The target is a STAS/SEC14 domain-containing protein from Bacillaceae.

Target sequence: MIKELPISEKEIVAFEAQETLTEEEFQQVAETVKSRINKYENVRLMIVLPHFVFRKVTTIESRISFLKDHLGYIEKLGLVGDEDQKLFDAVSKIVDMASDTDIRRFTLSEQEKAKEWIAE

Starting minibinder sequence: QSEEELRAELNENTKEFYDAFEEKAEAEWDEEEERLKANGASEEAIEAFERERREHMRLFRAIMERIMKFFAEMVEEHQRRRRRRRRRR

Predicted complex (target, then binder):
């Protein structure tokens, strides 16, 4: 189950999911991001995943394809969740090579900092 | 930075992503299997879980080359945009 957060308006897209996004949940986020890009051109995305489960990730290829098509329109990308420094470091390096997107990771206890940063 | 250096850097970062993801997934599969056994799951339930695990990890490993292609396309497109912006006069 996912929930769009109160800060999610205009050029800010913000969601919370209990676990790894299902394909349906991912498509809901993707449609929201696309809609906001169409209206505001550049958007800021924040995803809160308190219980990310790696063994449950599916459709990786289509999710990466979405990023390929839209990352250039994402000004800020905030990832809030449990710590995996290695994975975040690798993702951050790839995003830095592929875009001008400012990507940052926040722990769950830092969610208020993430909200402040995404709005700056 | 040459195309060869950029490609080598991307390959290294992609392998790092893949290795970190696989490590976490395998640890989670191990933990869940231990939980099932500790909770008295039947032999049939454990076999079904192990089949799910094998198929998931097989599929994950099979898409590695496609993931590398997607990342390469993203990086190449970004570099093309940067080169166009720099070409003046």
């Amino acid at each position: 189950m996912i929930k769009e957060l109160p800060i999610s308006e205009k050029e800010i897209v913000a969601f919370e999911a209990q676990e790894t996004l299902t394909e349906e949940e991912f498509q809901q986020v993707a449609e929201t991001v696309k809609s906001r890009i169409n209206k505001y051109e550049n958007v800021r995305l924040m995803i809160v995943l308190p219980h990310f489960v790696f063994r449950k990730v599916t459709t990786i290829e289509s999710r990466i394809s979405f990023l390929k098509d839209h990352l250039g329109y994402i000004e800020k990308l905030g990832l809030v969740g449990d710590e995996d420094q290695k994975l975040f470091d690798a993702v951050s390096k790839i995003v830095d090579m592929a875009s001008d997107t400012d990507i940052r990771r926040f722990t769950l206890s830092e969610q208020e900092k993430a909200k402040e940063w995404i709005a700056e | 930075q040459s195309e060869e250096e950029l490609r080598a850097e991307l390959n290294e970062n992609t392998k790092e992503f893949y290795d970190a993801f696989e490590e976490k997934a395998e640890a989670e599969w191990d933990e869940e299997e231990e939980r099932l056994k500790a909770n008295g799951a039947s032999e049939e339930a454990i076999e079904a879980f192990e089949r799910e695990r094998r198929e998931h990890m097989r599929l994950f490993r099979a898409i590695m080359e496609r993931i590398m292609k997607f990342f390469a396309e993203m990086v190449e497109e970004h570099q093309r945009r940067r080169r166009r912006r720099r070409r003046r006069r």

All structures and outcomes here are computed predictions, and none reflects a measured affinity.

## Variant 1: I63V

Binder I63, in the second helix, packs against target I60. Shortening it to valine leaves predicted affinity about the same. V63 still meets target I60 and also reaches E61, so the missing methyl group appears dispensable. The starting design remains the reference.

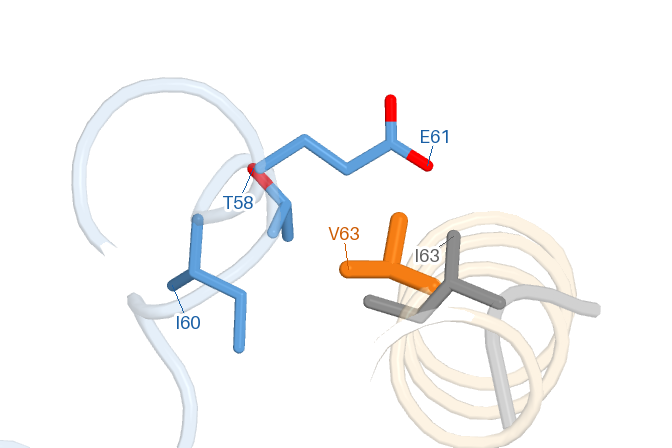
I63V beside target T58, I60 and E61, with the old side chain gray, the new one orange and target residues blue. These views use one predicted model apiece and draw its polar contacts as dashes; a bond that most other predictions lack is treated as absent in the text.

## Variant 2: N13Q, F17N, F21Y, R66F

In the binder's first helix, N13 touches target K93 and I94, F17 touches L87 and V91, and F21 touches F54, V57, I60 and L87. Binder R66 forms a salt bridge with target E61. The modelled interaction gets much weaker, and no reliable binding arrangement emerges. Putting polar groups against a hydrophobic surface while removing a charge pair is a plausible cause, though the effects cannot be separated.

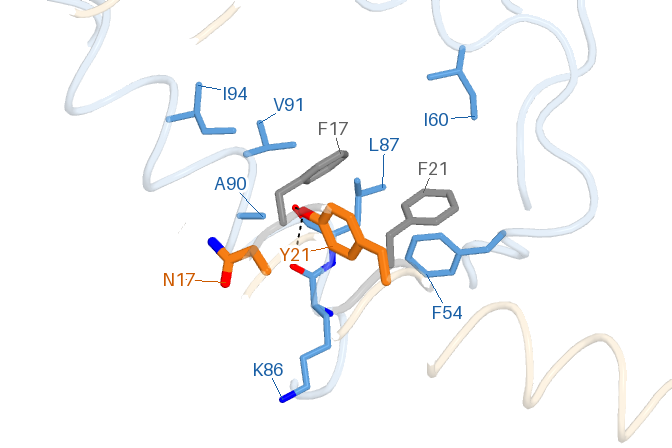
F21Y and F17N near target F54, I60, L87 and V91.

## Variant 3: R82Y

Binder R82 has no persistent contact with the target. With tyrosine here, the modelled interface is essentially unchanged. Y82 makes no lasting contact either, and the mutation is not kept.

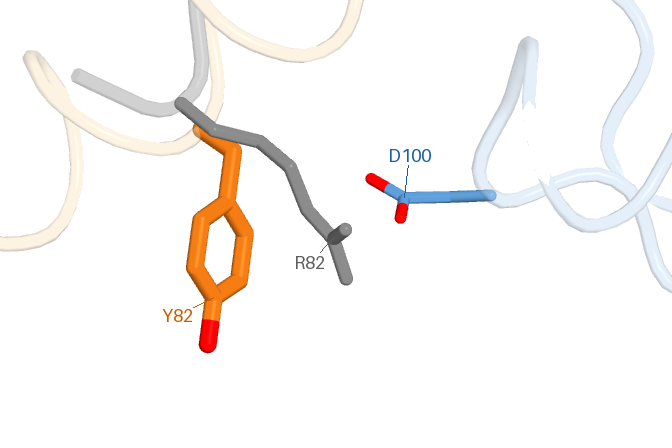
R82Y shown with target D100.

## Variant 4: N13A, M74V, E77A, H78Y

Binder N13 lies against target K93 and I94, while M74 spans target L67, K68, L71 and A98. Binder E77 grazes target K68, and H78 rests on A98 and S99. Predicted affinity rises, and this variant becomes the reference.

A13 keeps both target neighbours, V74 retains only target A98, and A77 makes no stable contact. Y78 extends across target M97, A98, S99 and D100, hydrogen bonding to D100. Its longer, hydroxyl-tipped ring may explain the gain, but none of these mutations is tested alone.

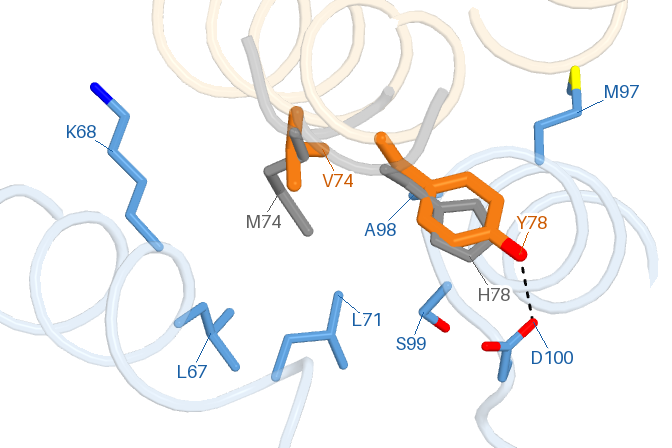
H78Y and M74V near target L67, K68, L71 and M97 through D100.

## Variant 5: A25M, F60W, I67A, F71R

Binder A25 touches target F54, I67 touches target I60, and F71 touches target I94; binder F60 has no consistent partner in the reference. The modelled interface deteriorates sharply. M25 adds target R55 and W60 reaches target I60, but A67 only brushes target I64 and R71 loses contact. The loss of hydrophobic packing at binder positions 67 and 71 may outweigh the additions.

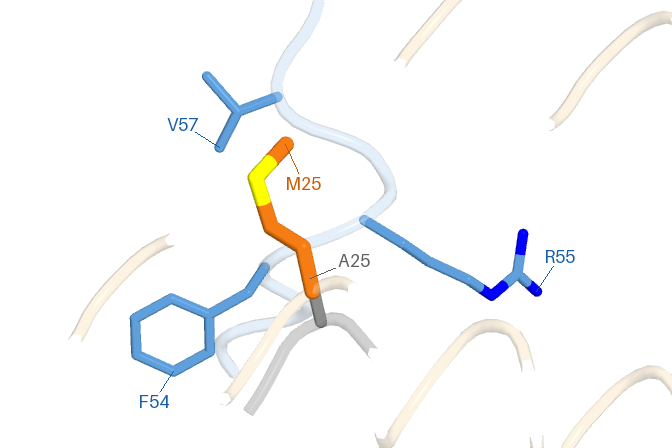
A25M beside target F54, R55 and V57.

## Variant 6: E28R, W29F, V74F, Y78S

Binder E28 packs along target V53 to R55 and hydrogen bonds to the backbone of F54 and R55. Binder W29 also meets target R55, V74 meets A98, and Y78 covers M97 to D100. Predicted affinity falls steeply, and the binder cannot be placed with confidence. Arginine cannot accept backbone hydrogen bonds as glutamate does, and serine lacks tyrosine's reach, so both ends of the interface may suffer.

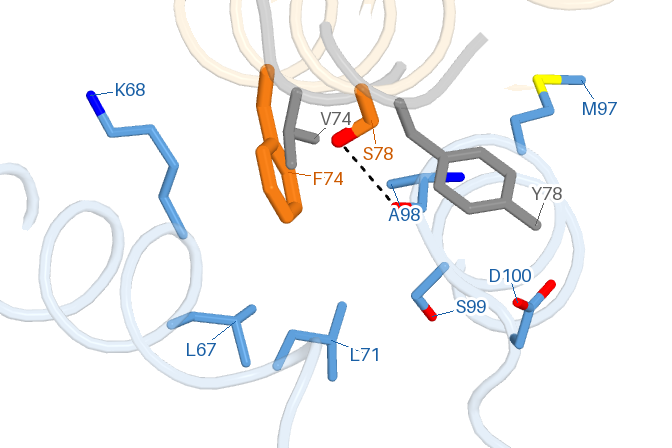
Y78S and V74F near target L67, K68, L71 and M97 through D100.

## Variant 7: L6V, F17V, R66S, V75L

Binder L6 and V75 both touch target M97, with V75 also on A98. Binder F17 sits on target L87 and V91, and R66 pairs with E61 while packing on I60 and I64. The modelled interaction becomes far weaker. V6 and L75 scarcely reach target M97, and S66 offers E61 only a hydrogen bond, although V17 keeps its partners and adds A90. Looser packing and the lost salt bridge probably both contribute.

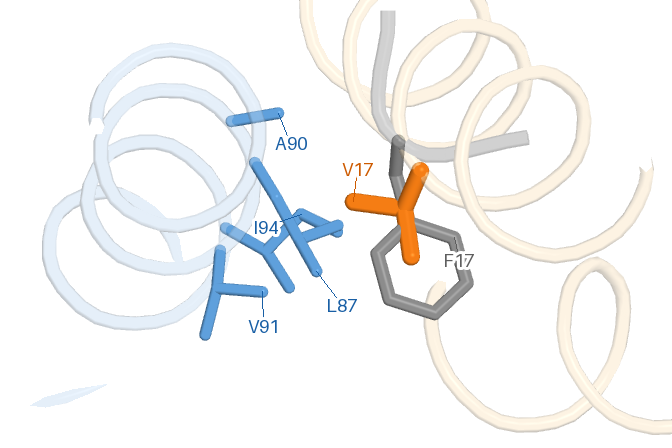
F17V beside target L87, A90, V91 and I94.

## Variant 8: W29Y

Binder W29 lies against target R55. With tyrosine in its place, predicted affinity falls. Y29 still touches that arginine, so the contacts give no clear explanation; the broader indole ring may simply be a better surface for it.

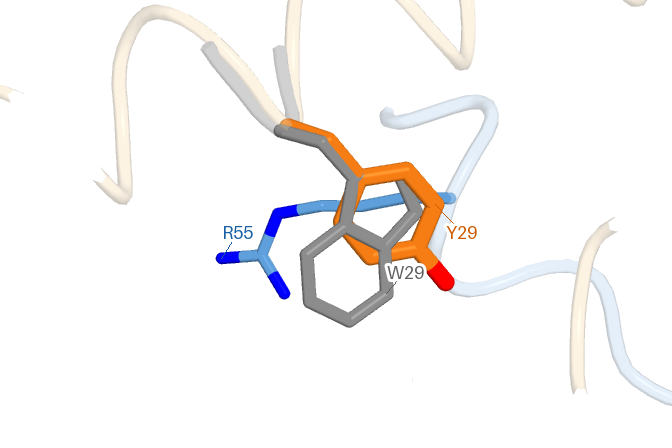
W29Y next to target R55.

## Variant 9: F70M

Binder F70 packs against target I64, L67 and K68. Methionine leaves the modelled interaction at about the same strength. M70 keeps target I64 and K68 and trades L67 for E61 and S65, suggesting that a flexible hydrophobic chain can substitute for the ring. The reference keeps F70.

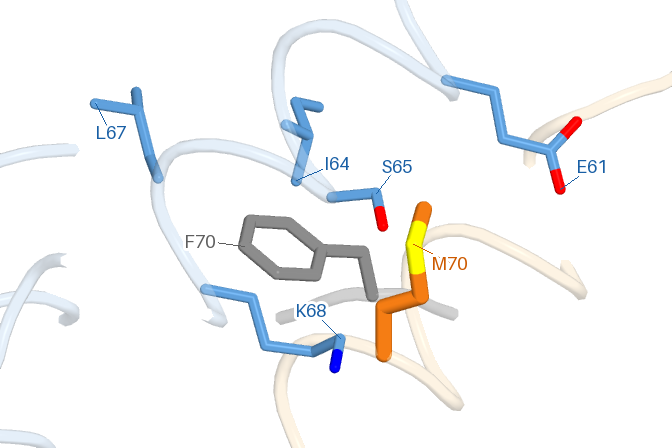
F70M among target E61, I64, S65, L67 and K68.

## Variant 10: Q79L

In the reference, binder Q79 hydrogen bonds to the backbone of target M97. The modelled interface deteriorates when leucine replaces it. L79 has no polar group to make that bond and finds no lasting contact in exchange, which likely explains the loss.

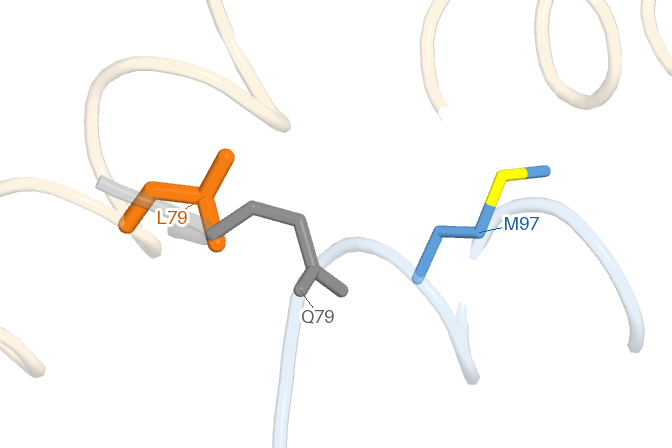
Q79L next to target M97.

## Variant 11: L10Y

Binder L10 is one of several side chains around target M97. Tyrosine here makes the modelled interaction weaker. Y10 still meets M97, but the distant binder residues L59 and I63 lose target T58. The bulkier ring may shift how the binder sits.

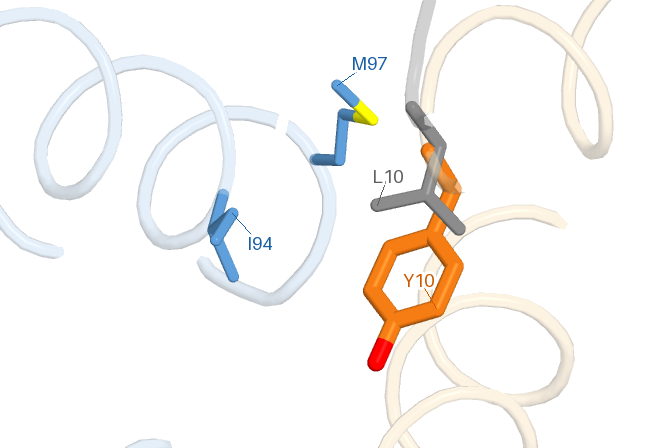
L10Y beside target I94 and M97.

## Variant 12: E16N

Binder E16 forms a salt bridge with target K93. Predicted affinity holds steady with asparagine, even though N16 loses the bridge and only skims target A90. This charge pair seems to add little, perhaps because water competes for it. The reference is unchanged.

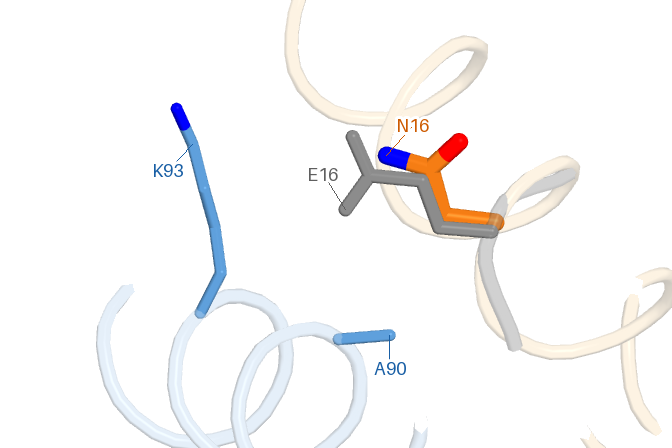
E16N near target A90 and K93.

## Variant 13: L6K, E16N, I63V, R66Y

Binder L6 touches target M97, E16 pairs with K93, and I63 packs on V57, T58 and I60. Binder R66 bridges to target E61 and lies along I60 and I64. Predicted affinity drops substantially. K6 and N16 hardly contact the target, while V63 and Y66 touch only its E61. E16N and I63V were each neutral alone, the latter in the starting design, so suspicion falls on L6K and R66Y.

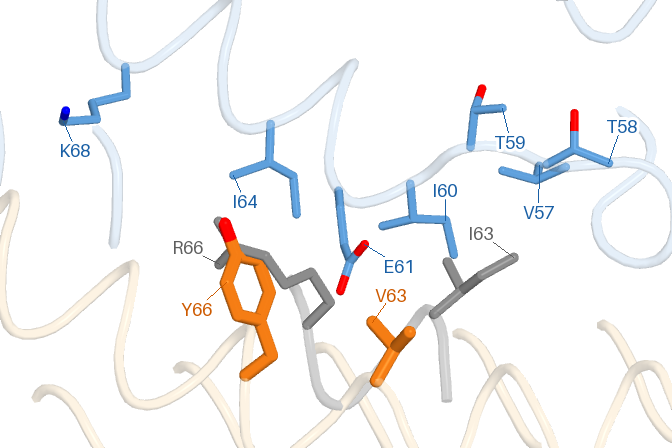
R66Y and I63V near target V57, T58, I60, E61 and I64.

## Variant 14: E16Y, F17A, E23N, F60V

Binder E16 and E23 form salt bridges with target K93 and K86, respectively. Binder F17 covers target L87 and V91, and F60 has no regular contact. The modelled interaction gets weaker. Y16 packs on target K86 and A90, but N23 disengages, A17 just brushes L87 and A90, and V60 grazes I60. Removing the F17 ring along with two charge pairs plausibly costs more than Y16 returns.

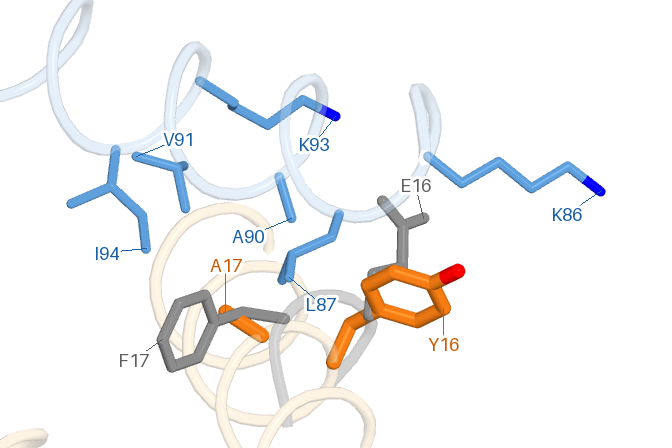
E16Y and F17A near target K86, L87, A90, V91, K93 and I94.

## Variant 15: A25V

Binder A25 presents a single methyl group to target F54. With valine, the modelled interface improves, and this variant becomes the reference. V25 touches both target F54 and R55, probably filling space beside that ring. M25 reached the same pair in variant 5, where the accompanying mutations obscure its effect.

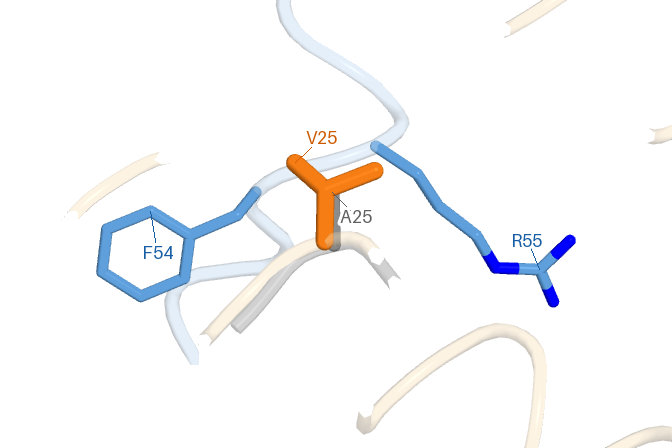
A25V beside target F54 and R55.

## Variant 16: R85M

Binder R85 makes only marginal contact with target D100. Methionine causes no appreciable change in predicted affinity and is not adopted. M85 has no stable target partner, suggesting that this position contributes little.

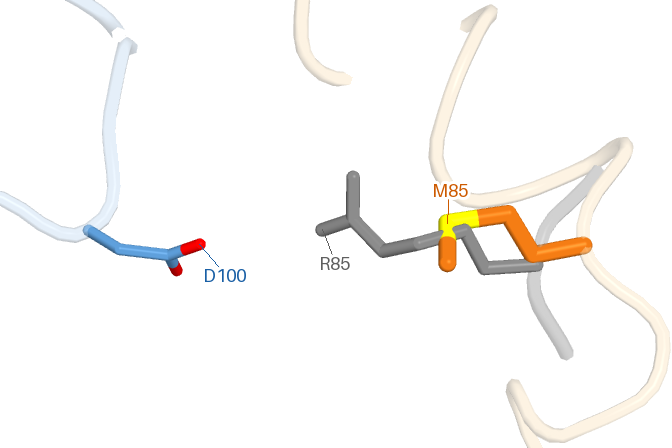
R85M shown with target D100.

## Variant 17: L6F, A20L, E28T, I63V

Binder L6 touches target M97, A20 touches K86 and L87, and I63 touches T58. Binder E28 hydrogen bonds to the backbone of target F54 and R55. The modelled interface deteriorates markedly. F6 and L20 keep their partners and V63 moves to target V57, but T28 loses the hydrogen bonds and scarcely meets F54. That loss is a likely cause, though crowding by the larger side chains may contribute.

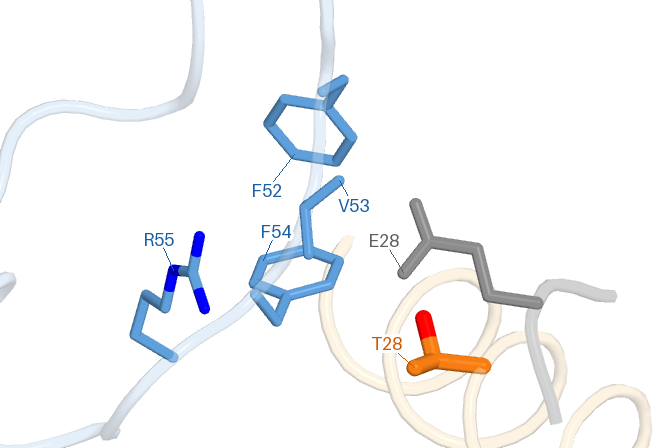
E28T beside target F52, V53, F54 and R55.

## What the target wants

Variant 15 is the best design overall, carrying N13A, A25V, M74V, E77A and H78Y. Its predicted affinity is far above that of the start, and its interface is modelled with confidence.

Final sequence: QSEEELRAELNEATKEFYDAFEEKVEAEWDEEEERLKANGASEEAIEAFERERREHMRLFRAIMERIMKFFAEVVEAYQRRRRRRRRRR

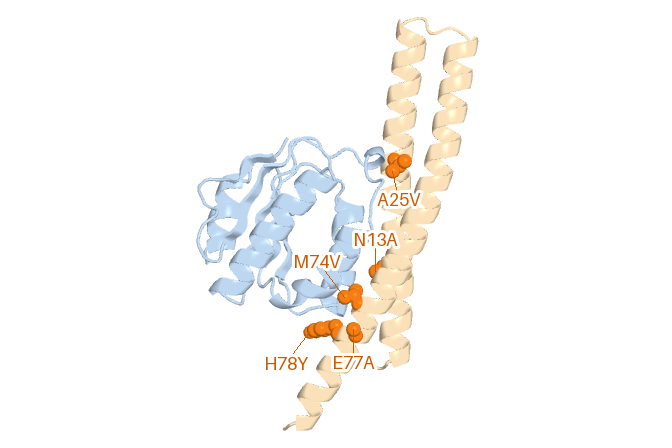
The final complex, with the target pale blue, the binder pale orange and side chains that differ from the start as orange spheres.

The predictions favor a hydrophobic centre, with binder F17 and F21 over target L87, V91 and F54, and binder I67 and F71 against target I60 and I94. Binder position 70 accepts phenylalanine or methionine.

At target F54 and R55, they favor binder V25, the broad ring of W29 and the backbone hydrogen bonds of E28. Around target M97, they favor binder L6, L10 and V75 for packing, Q79 for its backbone hydrogen bond, and Y78 reaching to target D100. Binder R66 supplies a positive partner for target E61. Single mutations support V25, W29, L10 and Q79; the other preferences rest on contacts and combined mutations.

Binder positions 16, 63, 82 and 85 tolerate the single changes tried. The predictions argue against tyrosine at 10 or 29, small or polar residues in the hydrophobic centre, and giving up the hydrogen bonds to the target's backbone.